Side Chains at the Interface of a Minibinder and HypC

Our target was HypC from Desulfovibrionales, a small protein involved in [NiFe] hydrogenase maturation. The site was a largely hydrophobic surface of strands and their connecting loops.

Here is the target sequence: MCLAIPVQVVEFLEEGMVRVRVGESQTFLTASTMLLPVPSKIGDFLIVHAGFALHVLTEEEAMSSLSALREIADALNAKGTLDA

And here is the starting design, a 93-residue helical minibinder: HVHLADRYQREFIRGVKRIKREVGDDVFLLAREITKYLRRFVKRVKKDKKGEDADGKRQLRELLRLARTLIKELKDMEGDPAALAIWIIVNVN

Backbone model:
Amino acid sequence: MCLAIPVQVVEFLEEGMVRVRVGESQTFLTASTMLLPVPSKIGDFLIVHAGFALHVLTEEEAMSSLSALREIADALNAKGTLDA
Amino acid sequence: HVHLADRYQREFIRGVKRIKREVGDDVFLLAREITKYLRRFVKRVKKDKKGEDADGKRQLRELLRLARTLIKELKDMEGDPAALAIWIIVNVN
């Protein structure tokens, strides 16, 4: 995963905005759906750039991206401690 | 169509990439410089909005709301380098 972390829609907000969870983390952000070509649903994974949701991922795309992120995290942990 | 938003999105991305190139990987300094950039961006969009018709004004008002939301998110994450790093990865890359 080189370009973006998938985010998951957890809540619809006012005026076409959504609250999203970043990957599998407990970090939540806000994104605008004004550029999104199709409506999103709760649970959808999106690609967000500069605060804009640009693309709704298929389930396969989202799982692949999350799996790639887990592999990167595992590789960093296996390489050694991240603590200084 | 949201042609104005798309134009300003590309402009924002270009500006943030320049800041990252100049500043590097210091998440606190990046957040500060991106926030300063966003504030200047808001001022320019407000000026440009004055010259638009009703539909253009509506699109730029939505863009201003988003830009202000991003500024608030960055401010709320002050002192939290993990949250700032995640914000930058999601929104910049």

The binder's first helix lay against target Met34 and the stretch from His49 to Phe52. Its third helix ran past target Phe52, Met17 and Thr30, and its fourth covered Val22, Leu29 and Val48.

Every structure and every gain, loss or tie here was computed, not measured. Each mutant was built on the current lead and compared with it, and its substitutions were kept only if it ranked higher. Substitutions always refer to the binder.

Here's what E62K, L70F, I89M and V90T did to the starting design: they lowered predicted affinity. The original residues had touched target Met34, Gly51, Ile5 and the patch around Val48, respectively. The mutant could not be placed reliably, and no single substitution could be blamed.

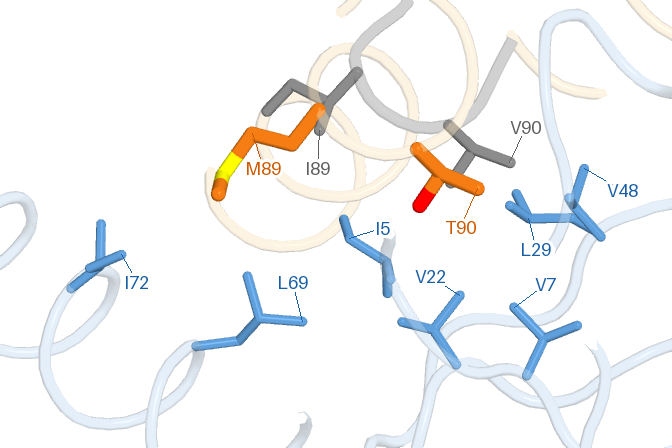
V90T and I89M near target Ile5, Val22, Leu29 and Val48, with old side chains gray, new ones orange and target residues blue. Only one of the repeated predictions is pictured each time, with dashes for its possible hydrogen bonds; the text goes by what most predictions agree on, which may be fewer bonds.

For N91Y, the direction of predicted binding was downward. Binder Asn91 had hydrogen-bonded to the backbones of target Ala50 and Gly51. A bulky ring may not fit so close to that loop, though the mutant's position was uncertain.

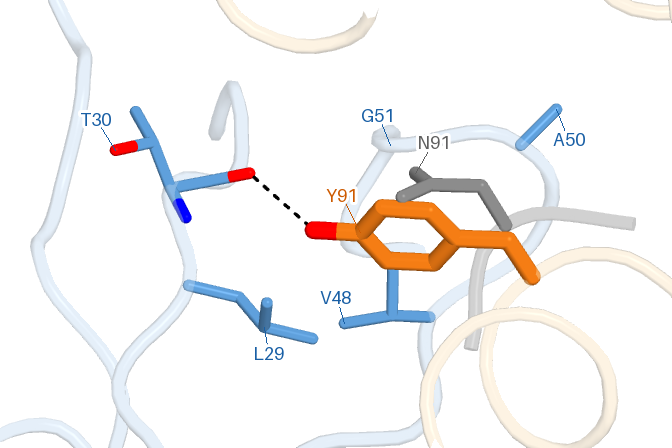
N91Y beside target Val48, Ala50 and Gly51.

With V90Y, the binder was predicted to hold the target far less firmly. Its Val90 had nestled among target Val22, Leu29 and Val48. No dependable arrangement emerged, but tyrosine was plausibly too large for that hydrophobic spot.

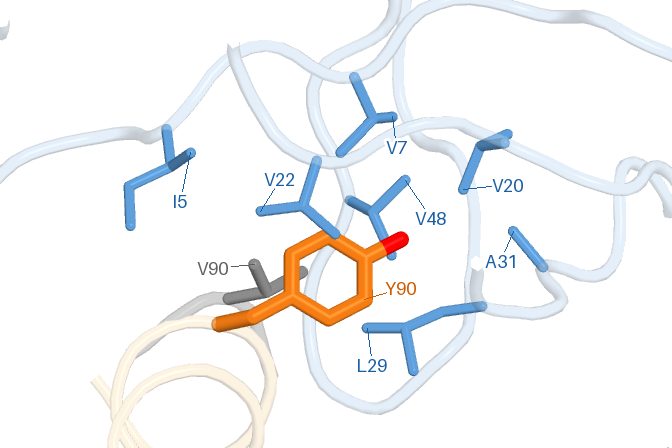
V90Y among target Val22, Leu29 and Val48.

The binder bearing A5V, I13V, T69E and L70E was expected to stick far worse than the current lead. Its Ala5 had met target Met34, and its Ile13 target His49 and Ala50, while its Thr69 and Leu70 had covered target Thr30 and Gly51. Burying two new charges could be costly, but without a trustworthy structure that remained a guess.

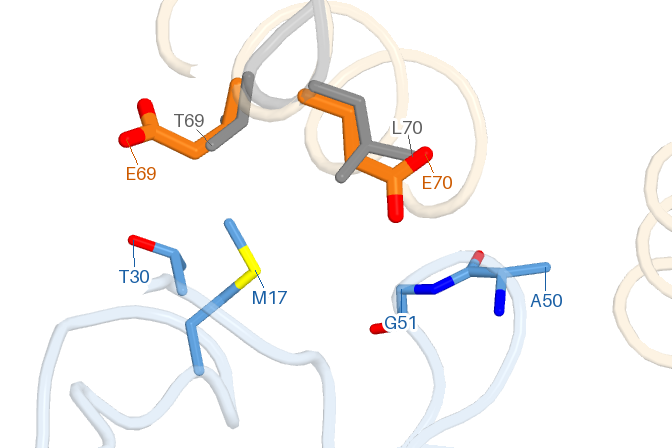
L70E and T69E laid onto the earlier design's pose, near target Thr30 and Gly51.

The modelled grip of the L66V mutant tightened, and it became the current lead. Leucine had reached target Met17, Ser32, Gly51 and Phe52, whereas valine kept only Gly51 and Phe52. Perhaps the shorter side chain let the third helix settle more comfortably.

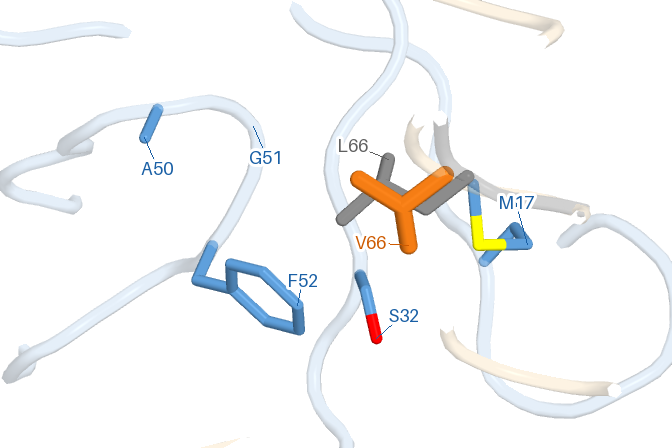
L66V facing target Met17, Ser32, Gly51 and Phe52.

Here's what V90Y did to this new lead: it lowered predicted affinity sharply. The ring still touched target Val7, Leu29 and Val48 but traded Val22 for Val20, and binder Ile86 lost target Thr27. That suggested an oversized side chain displacing the fourth helix.

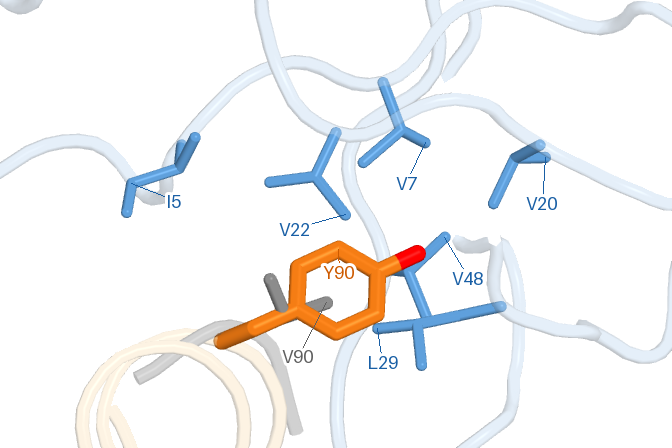
V90Y among target Val7, Val20, Val22, Leu29 and Val48.

For L63V, computed binding moved upward, and the substitution was kept. Leucine had leaned on target Phe52, which valine only grazed. Meanwhile, binder Val2 and Gln9 gained contact with target Leu35, and Gln9 hydrogen-bonded to the backbone of target His49. Trimming the third helix may have let the first approach.

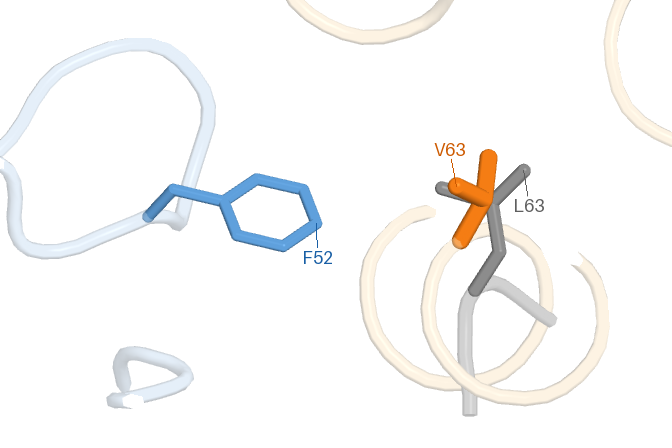
L63V next to target Phe52.

With M77S, the modelled binder held the target much less firmly. Its Met77, on the third helix, had only brushed target Thr27 and Leu29, and the mutant's placement was unresolved, so contacts did not explain the loss. Methionine may have supported the binder's own fold.

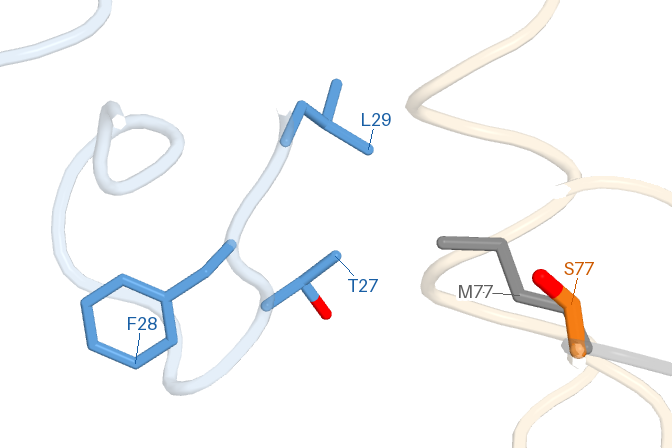
M77S laid onto the earlier design's pose, near target Thr27, Phe28 and Leu29.

The binder bearing I13V, E62L, E73K and N91L was predicted to stick far worse than the current lead. Its Glu62, Glu73 and Asn91 had hydrogen-bonded to target Ser32, Thr30 and the Ala50–Gly51 loop, respectively. Disturbing those bonds together was a possible cause, though no reliable complex was available to check.

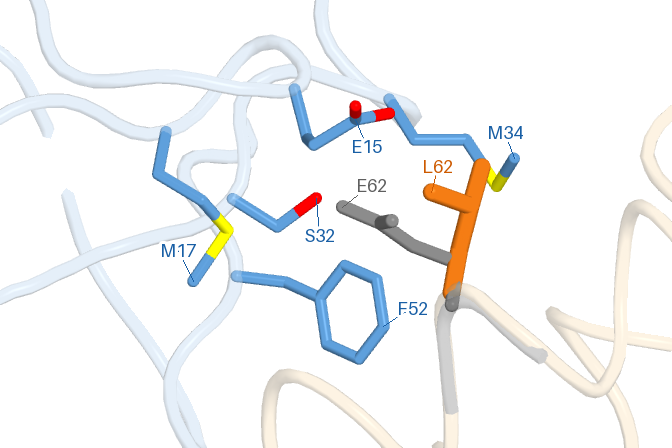
E62L laid onto the earlier design's pose, near target Ser32, Met34 and Phe52.

The computed grip of the mutant with D6R, F12M, E62V and I86F tightened, and all four were carried forward. Binder Arg6 settled against target Leu35, Met12 added target Phe52, and Phe86 added target Ser25. Binder Val62 gave up the hydrogen bond to target Ser32 but stayed against Met34 and Phe52, nonpolar neighbours that plausibly suited it. The credit belonged to the group.

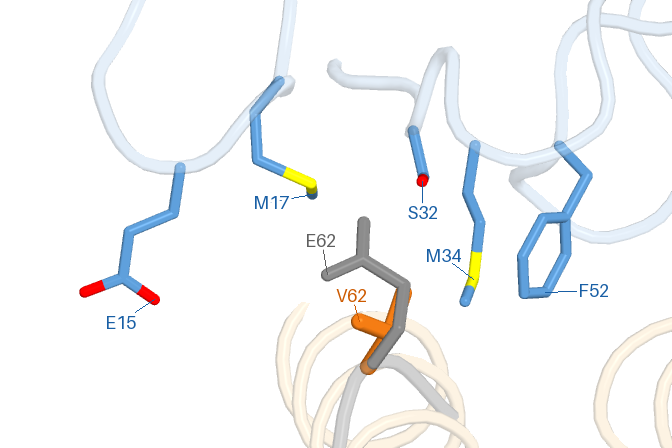
E62V beside target Ser32, Met34 and Phe52.

Here's what V2G, E73R, A82V and F86Y did: they reduced expected affinity. Glycine nearly let go of target Met34 and Leu35. Arginine hydrogen-bonded to the backbone of target Phe28 instead of Thr30 and lost Leu29. Binder position 82 made no lasting contact either way, and tyrosine's added reach to target Ala73 apparently did not compensate.

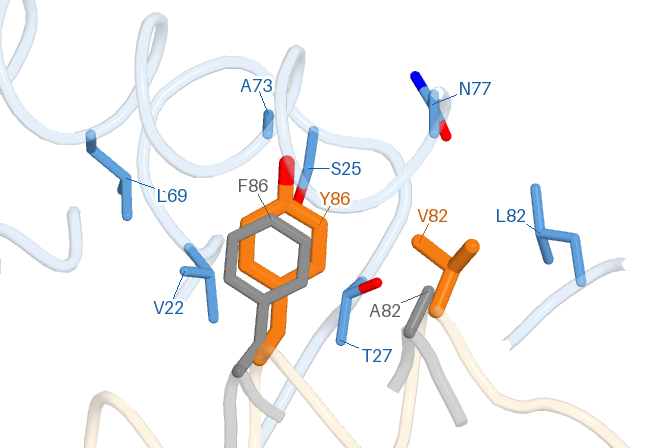
F86Y and A82V with target Val22, Ser25, Thr27 and Ala73.

For E73L, A82Q, A83I and N91H, predicted binding went steeply downward. The two alanines had hardly engaged the target, whereas binder Glu73 and Asn91 had both bonded to its backbone. Those two were the likelier culprits, although the mutant found no well-defined placement.

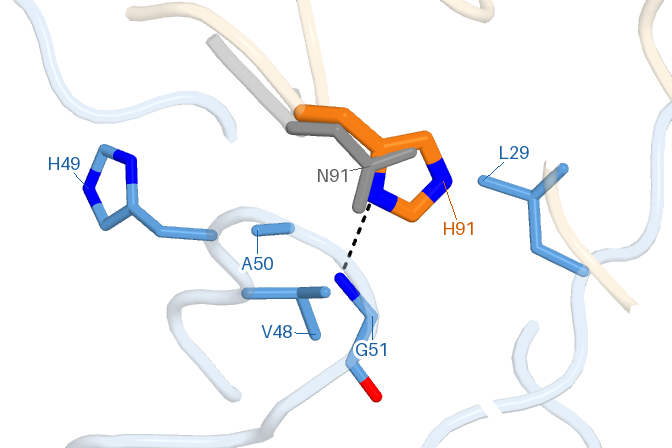
N91H near target His49, Ala50 and Gly51.

With V66M, the binder was computed to hold the target less firmly. Methionine kept target Gly51 and Phe52 and added Met17, Ala31 and Ser32. Like leucine, it touched more than valine and fared worse, suggesting that this position had room only for a compact side chain.

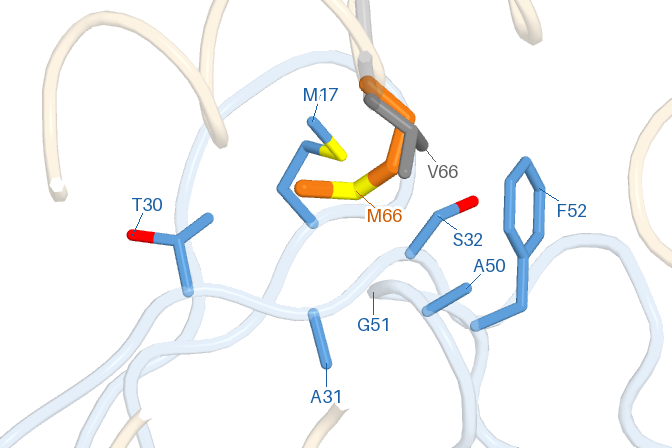
V66M facing target Met17, Ala31, Ser32, Gly51 and Phe52.

The binder bearing V2A was expected to stick about as well as the current lead, which stayed in place. In the binder's opening loop, alanine retained target Met34 but lost Leu35, so that contact seemed dispensable.

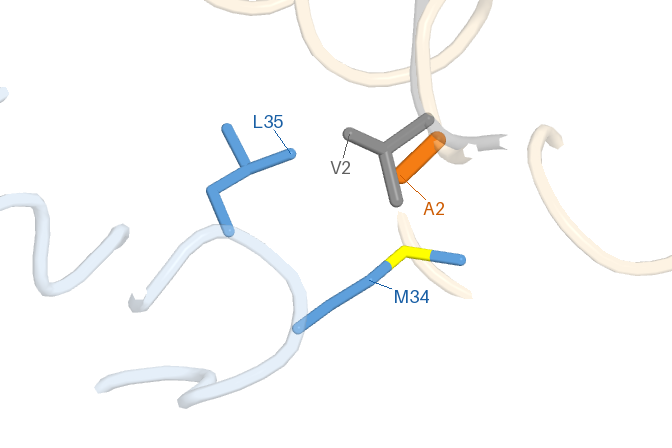
V2A beside target Met34 and Leu35.

The predicted grip of the R58P mutant neither tightened nor loosened appreciably, so arginine stayed. It had only skimmed target Met34, and proline made no persistent contact. Proline often disrupts helices, but this spot in the third helix appeared to tolerate it.

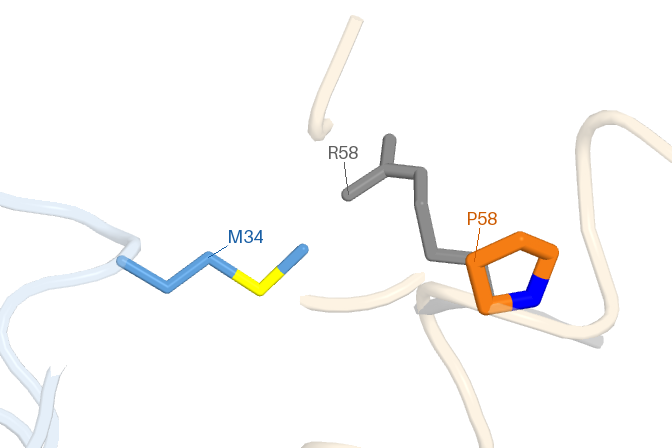
R58P near target Met34.

Here's what E73D, A83L, I89W and N91L did: they greatly lowered computed affinity. The shorter aspartate lost the hydrogen bond to target Thr30, and binder Leu91 touched target Ala50 without bonding to it or to Gly51. Binder Trp89 still met target Ile5, while binder Leu83 remained peripheral. The missing backbone bonds offered the simplest explanation.

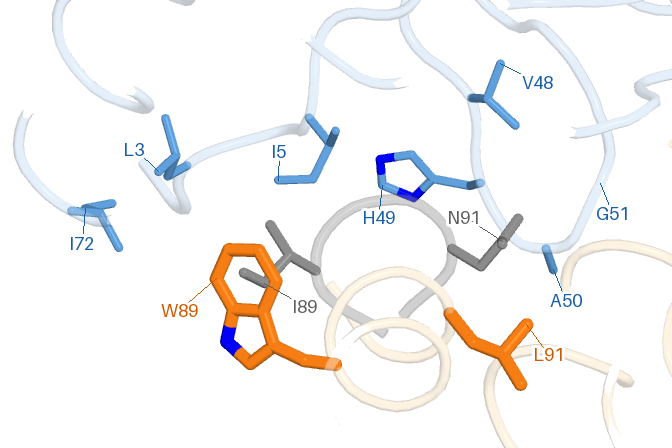
N91L and I89W near target Ile5, Ala50 and Gly51.

For Q9W, I13S, V16Q and I89A, the direction of predicted binding was upward, and this mutant became the current lead. Binder Trp9 kept target Leu35, Phe52 and the hydrogen bond to the His49 backbone, and added Leu54. Binder Ser13 and Gln16 only grazed target Ala50, as Ala89 did target Ile5. Tryptophan, a broad ring that can also donate a hydrogen bond, may have driven the gain, but it was never tested alone.

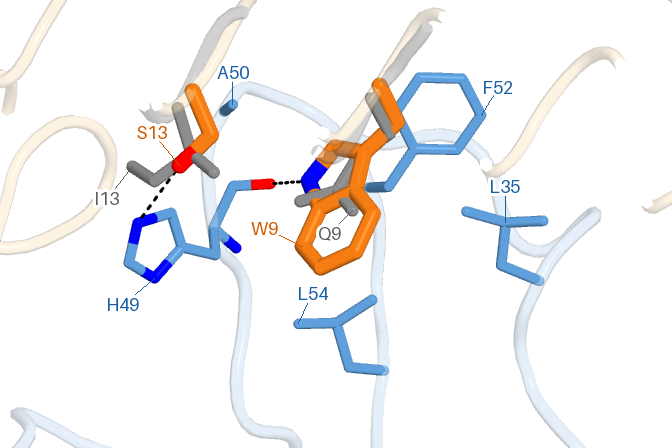
Q9W and I13S with target Leu35, His49, Ala50, Phe52 and Leu54.

That mutant was the best overall, with far better predicted binding than the start and a confidently modelled interface. It carried D6R, Q9W, F12M, I13S, V16Q, E62V, L63V, L66V, I86F and I89A.

Here is its sequence: HVHLARRYWREMSRGQKRIKREVGDDVFLLAREITKYLRRFVKRVKKDKKGEDADGKRQLRVVLRVARTLIKELKDMEGDPAALAFWIAVNVN

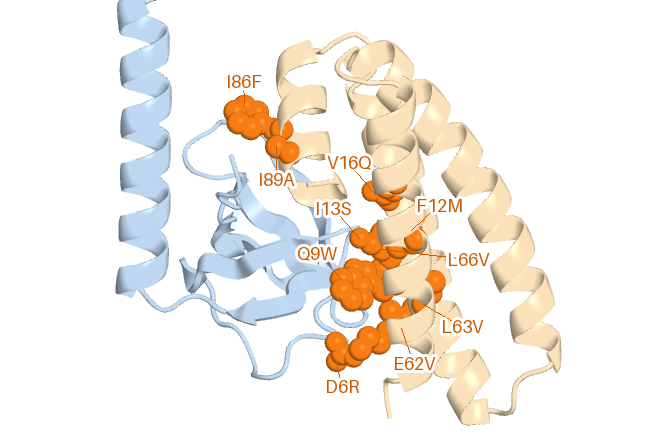
The whole final complex, with the target pale blue, the binder pale orange and side chains that differ from the start as orange spheres.

So what did this target want? The predictions most clearly favored compact hydrophobic side chains: valine at binder positions 63 and 66, near target Phe52, and at 90, against target Val7, Val22, Leu29 and Val48. Within groups of substitutions, they also favored binder Trp9, Met12 and Val62 around target Phe52, and binder Phe86 over target Val22 and Thr27.

They favored keeping binder Glu73 and Asn91 as polar partners for the target's backbone, though Glu73 was never changed alone, and keeping binder Met77 despite its slight contact. They argued against tyrosine at binder positions 90 and 91, serine at 77, and longer side chains at 66, where touching more of the target came with weaker predicted binding.